# Fitting a minibinder to the mRNA interferase RelE/StbE

The binder covers a surface made mostly of loops, where acidic side chains lie among nonpolar ones. This surface belongs to the mRNA interferase RelE/StbE from Burkholderiaceae.

Target sequence: MYQIEFTRQAAQALRTMPRNIAATLRTKIDALSVDPYAPNANAKKLQGREGYRLRVGDWRVLYQLEDDRLIVLVLAIKPRGSAYQ

Starting 92-residue minibinder: NKKKEEKEKRIAKLRKRIAMYYMQMIYVFKNYLKYKKLVLASIEKLRRKGKLSKSELAAYRKNVKYMIQYKKRFIKSYKLLLKYIKLLKKAQ

All structures here, and the binding outcomes drawn from them, are computed rather than measured.

The binder's first helix meets target D68, R69 and L70, while its second meets target Y37, P39 and D67. Both reach target D35. Each mutant is built from the best design so far and compared with it.

## Q24L

True or false: Q24L is predicted to favor binding. False; it is predicted to disfavor it. Binder Q24, in the first helix, rests against target L70. Leucine seems a natural partner, yet the mutant has no reliable placement, suggesting that glutamine's reach or polar tip matters.

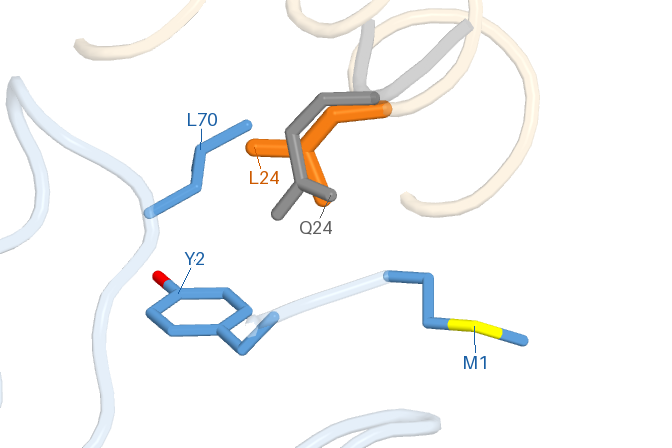
Q24L, with the old side chain gray, the new one orange, and target M1, Y2 and L70 blue. Here and below, any dashes link polar atoms that lie close in one sampled model; only those that persist from model to model count as bonds in the text.

## R15K+Q24M+K86R

Suppose someone swaps in R15K+Q24M+K86R. Is that an upgrade? No, a predicted downgrade. Of these binder positions, only 24 steadily touches the target, at L70. Another nonpolar replacement there accompanies an uncertain pose, though the other mutations may contribute.

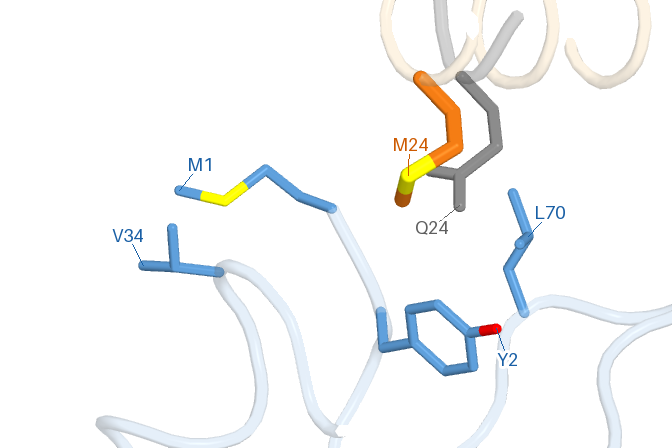
Q24M beside target M1, Y2, V34 and L70.

## R73Q

Which direction does predicted binding move with R73Q? Sharply downward. Binder R73, in the second helix, forms a salt bridge with target D35 and lies against target Y37. Shorter, neutral glutamine cannot supply that charge pair, which probably explains why no dependable pose emerges.

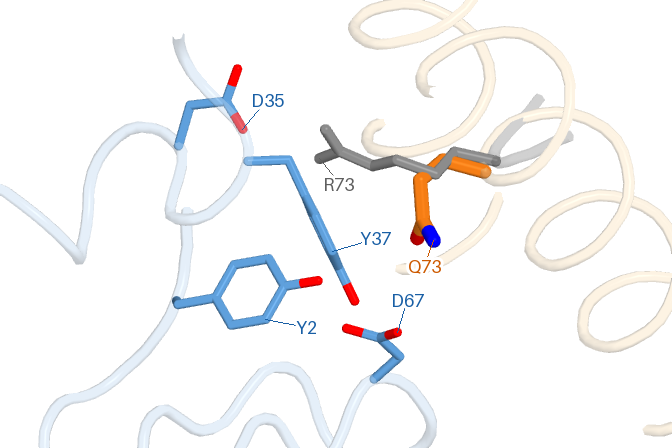
R73Q near target D35, Y37 and D67.

## Q69D

Is predicted binding preserved in the Q69D mutant? Yes, essentially preserved. Binder Q69 only grazes target Y37, and aspartate makes no lasting contact, so little seems to be at stake. The mutation is not kept.

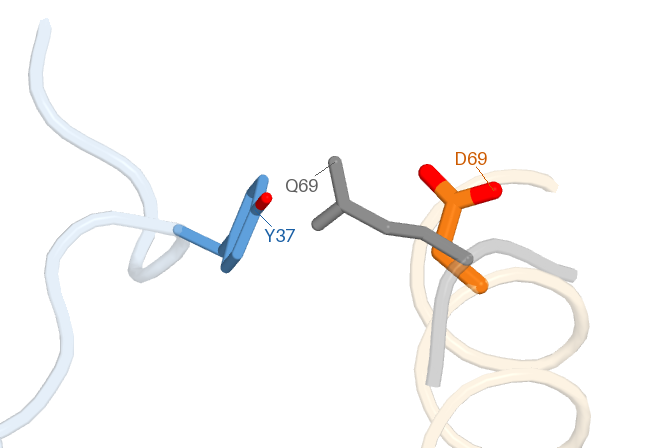
Q69D beside target Y37.

## Y35H+Y66F

Assume Y35H+Y66F is introduced. Is binding predicted to drop? Yes, it is. Binder Y35 brushes target P39 from the first helix, while binder Y66 presses against it from the second. Aromatic rings suit proline, but although both replacements have rings, the pose becomes uncertain. Neither mutation can be blamed alone.

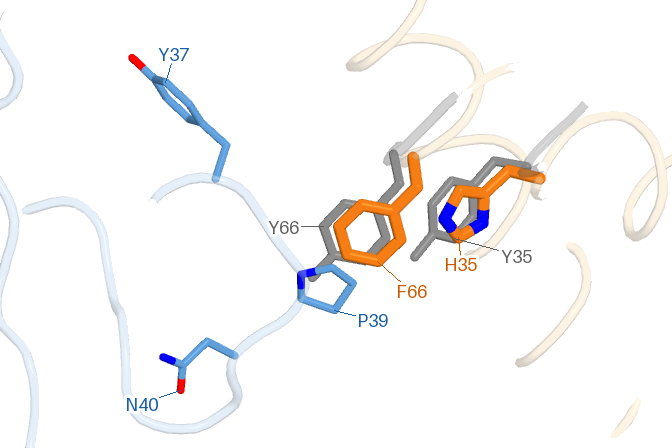
Y35H+Y66F near target Y37, P39 and N40.

## Q24F+Y27W+Y70R

True or false: Q24F+Y27W+Y70R is expected to favor binding. False; predicted binding falls steeply. Binder Y27 and Y70 both hydrogen-bond to target D35, and binder Q24 meets target L70. The mutant cannot be placed reliably, perhaps because it removes both hydroxyls and adds bulky rings, despite offering the aspartate a positive charge.

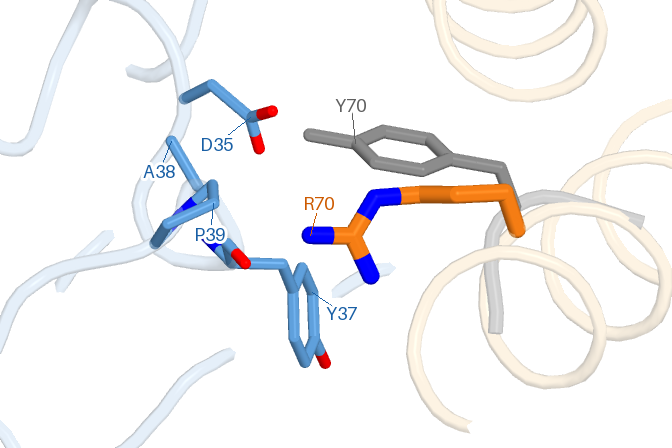
Y70R laid onto the earlier pose, with target D35, Y37, A38 and P39.

## Y21F

Suppose Y21F goes in. Is that an upgrade for binding? Yes, a large predicted upgrade. Binder Y21, in the first helix, lies against target D68 and hydrogen-bonds to its backbone. Phenylalanine nestles against both target D68 and L70, while binder Y84 gains a hydrogen bond to that backbone. Removing the hydroxyl apparently improves packing without leaving the backbone unpartnered. Y21F is carried forward.

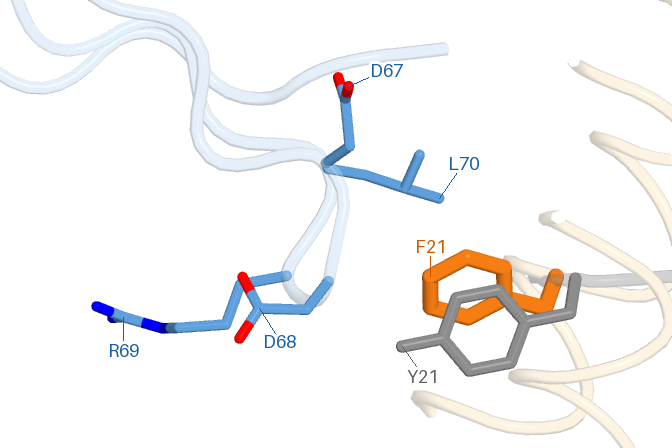
Y21F beside target D67, D68, R69 and L70.

## R73M+K76L

Which way does predicted binding move with R73M+K76L? Far downward. Binder R73 and K76 form salt bridges with target D35 and D67, respectively. Nonpolar replacements can balance neither aspartate, a likely reason the mutant finds no convincing placement.

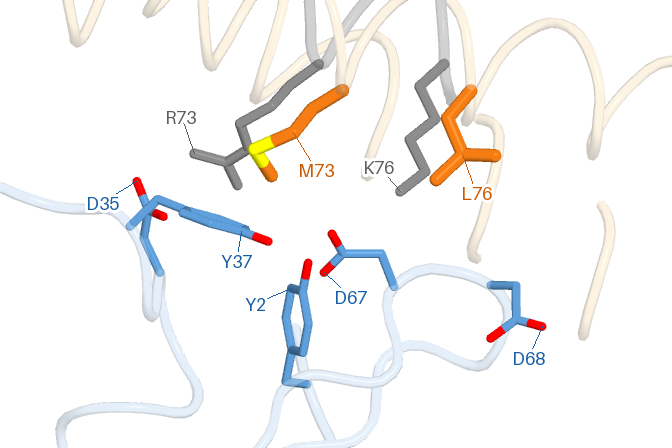
R73M+K76L near target D35, Y37, D67 and D68.

## K3S

Does the K3S mutant preserve predicted binding? Yes, it is essentially unchanged. Near the start of the binder's first helix, neither lysine nor serine holds a contact with the target. The design retains K3.

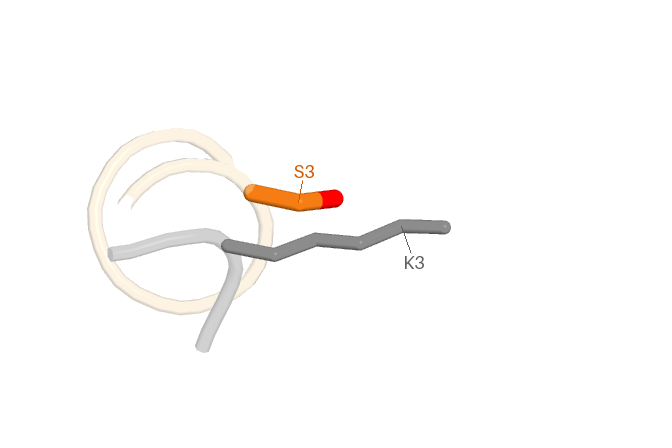
K3S, with no target residue close enough to draw.

## K13E+R17L

Assume K13E+R17L is introduced. Is binding predicted to drop? No, it is predicted to rise. Binder R17 puts a positive charge near target R69, and binder K13 has no steady partner. Afterward, binder E13 forms a salt bridge with that arginine and binder L17 leans on it. Trading repulsion for attraction plausibly helps, though the individual contributions are unknown. Both mutations are kept.

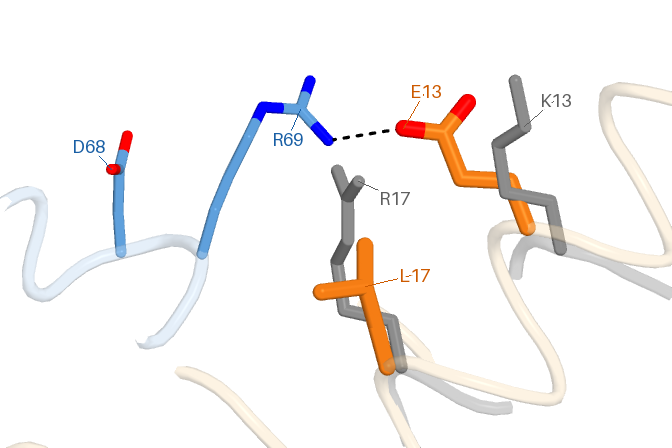
K13E+R17L beside target D68 and R69.

## M20Q+Y66W

True or false: relative to the best design so far, M20Q+Y66W favors predicted binding. False; it disfavors it. Binder M20 sits against target Q3 and L70, whereas glutamine only skims them and target R69. Binder W66 still covers target P39. Lost nonpolar packing at position 20 is a plausible cause, but it is not isolated.

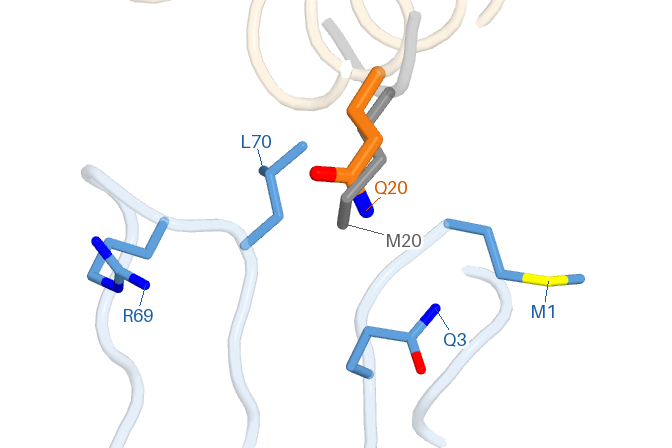
M20Q near target Q3, R69 and L70.

## F21W+Y66L

Suppose someone swaps in F21W+Y66L. Is that an upgrade? No, a large predicted downgrade. Binder W21 retains contact with target D68 and L70, reaches target D67, and hydrogen-bonds to the target's D68 backbone. Binder L66 still meets target P39. These contacts do not explain the loss.

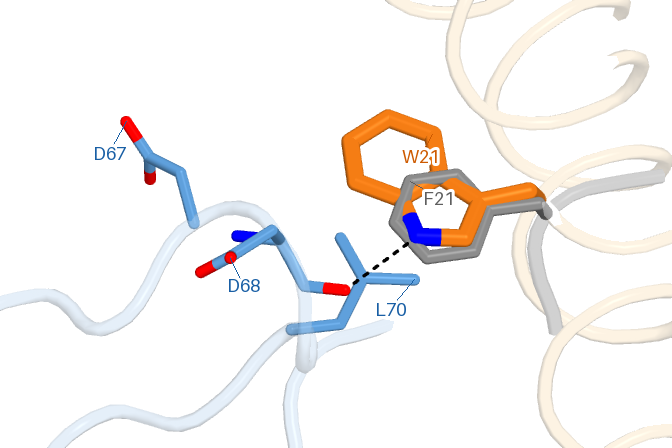
F21W beside target D67, D68 and L70.

## M20F+F21A

Where does predicted binding go with M20F+F21A? Steeply downward. Binder M20 and F21 together cover target L70, and the mutant has no trustworthy pose. Alanine probably leaves a gap that a rigid ring one position earlier cannot fill.

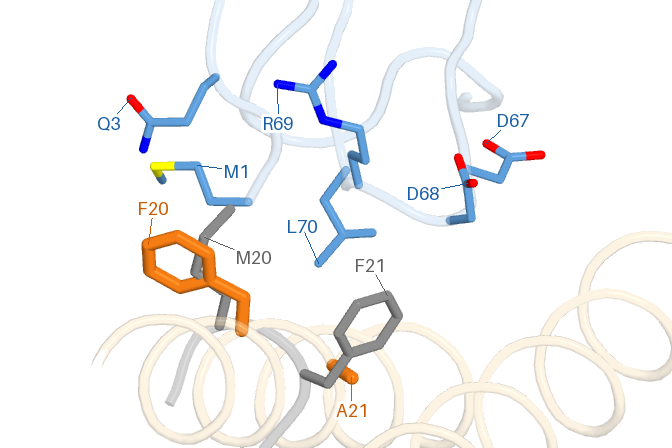
M20F+F21A near target Q3, D68 and L70.

## R61K+Q69L+K76Y

Is predicted binding preserved in the R61K+Q69L+K76Y mutant? Preserved and improved. In the best design so far, binder K76 no longer has a steady partner. Tyrosine there lies against target D67 and hydrogen-bonds to the backbone of target D68. Binder L69 merely brushes target Y37, and position 61 has no lasting contact before or after. K76Y is thus the likeliest contributor, though untested alone. All three are carried forward.

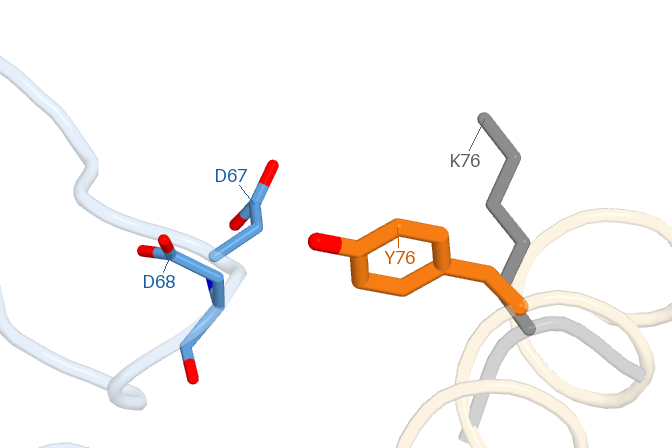
K76Y beside target D67 and D68.

## K16N+R73L+L80H

Assume K16N+R73L+L80H is introduced. Is binding predicted to drop? Yes, greatly. Binder K16 grazes target Q3, binder R73 pairs with target D35, and binder L80 rests on target D68. The mutant's placement is uncertain. Losing the salt bridge fits the earlier results at position 73, although histidine may also disturb packing.

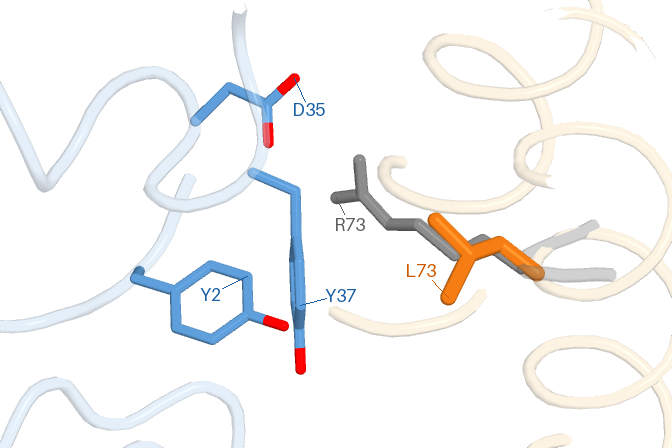
R73L laid onto the earlier pose, with target Y2, D35 and Y37.

## F21M+Y35M+Y66I

True or false: F21M+Y35M+Y66I is expected to favor binding. False; it is expected to weaken it. The binder adopts a different pose, with position 21 leaving target D68 and L70 for target M1 and D30. Binder positions 35 and 66 lose touch with target P39. The aromatic rings may help hold the original alignment.

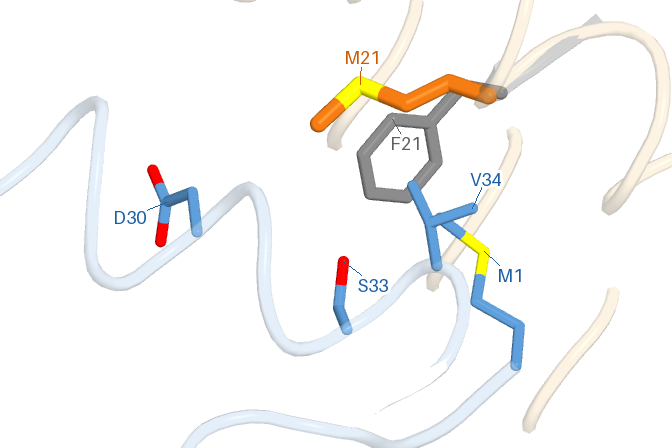
F21M with the old binder laid onto the new pose, near target M1, D30, S33 and V34.

## Y35F+Y66K+Y70S

Suppose Y35F+Y66K+Y70S goes in. Is that an upgrade? No, a severe predicted downgrade. Binder Y35 and Y66 touch target P39, the former only lightly, and binder Y70 hydrogen-bonds to target D35. The pose changes, and none of the replacements holds a contact. Serine is probably too short for the aspartate, and lysine offers the proline no flat face.

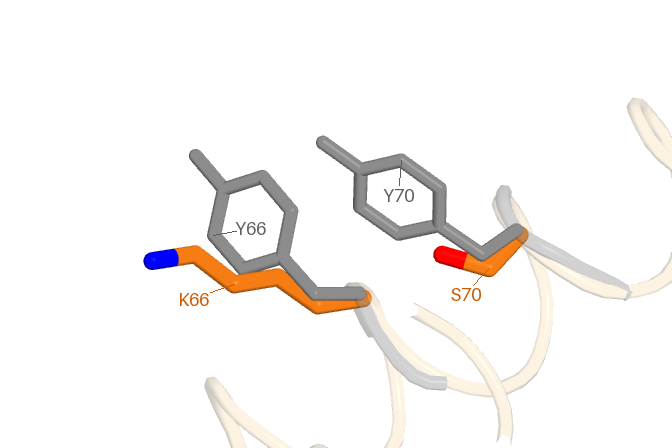
Y66K+Y70S with the old binder laid onto the new pose and no target residue close enough to draw.

## L17I+K62I+R73K

Which direction does predicted binding move with L17I+K62I+R73K? Sharply downward. Binder L17 now only skims target D68 and R69, and binder K62 grazes target P39, while binder R73 engages target D35 and Y37. No reliable pose remains. Lysine keeps the charge, so arginine's reach and flat, hydrogen-bonding tip may matter, though the isoleucines could also strain the helices.

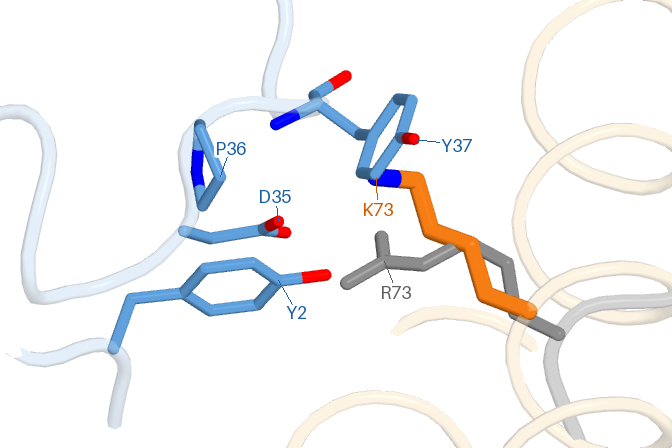
R73K laid onto the earlier pose, with target D35, P36 and Y37.

## What this target wants from a binder

The best design overall carries K13E+R17L+Y21F+R61K+Q69L+K76Y. Its interface is confidently modelled, and its predicted binding is far better than the starting design's.

Final sequence: NKKKEEKEKRIAELRKLIAMFYMQMIYVFKNYLKYKKLVLASIEKLRRKGKLSKSELAAYKKNVKYMILYKKRFIYSYKLLLKYIKLLKKAQ

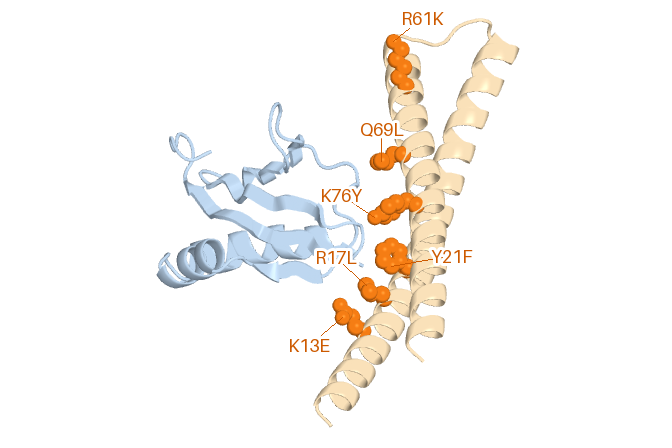
The final complex, with the target pale blue, the binder pale orange and side chains that differ from the start as orange spheres.

Around target D35, the predictions favor arginine at binder position 73, supported by hydrogen-bonding tyrosines at 27 and 70. Binder Y66 covers target P39, and every mutant replacing it fares worse, though always with other mutations present.

Over target L70, they favor binder M20, F21 and Q24, with phenylalanine at 21 giving the only gain traced to a single mutation. Along the adjoining loop, binder Y76 and Y84 hydrogen-bond to the backbone of target D68, and binder L80 adds packing. Near target R69, the favored combination is an acidic side chain at binder position 13 and a nonpolar one at 17.

The predictions argue against replacing binder R73, making position 24 nonpolar, exchanging F21 for a larger ring or a nonaromatic side chain, stripping the tyrosines around target D35 and P39, or placing positive charge beside target R69.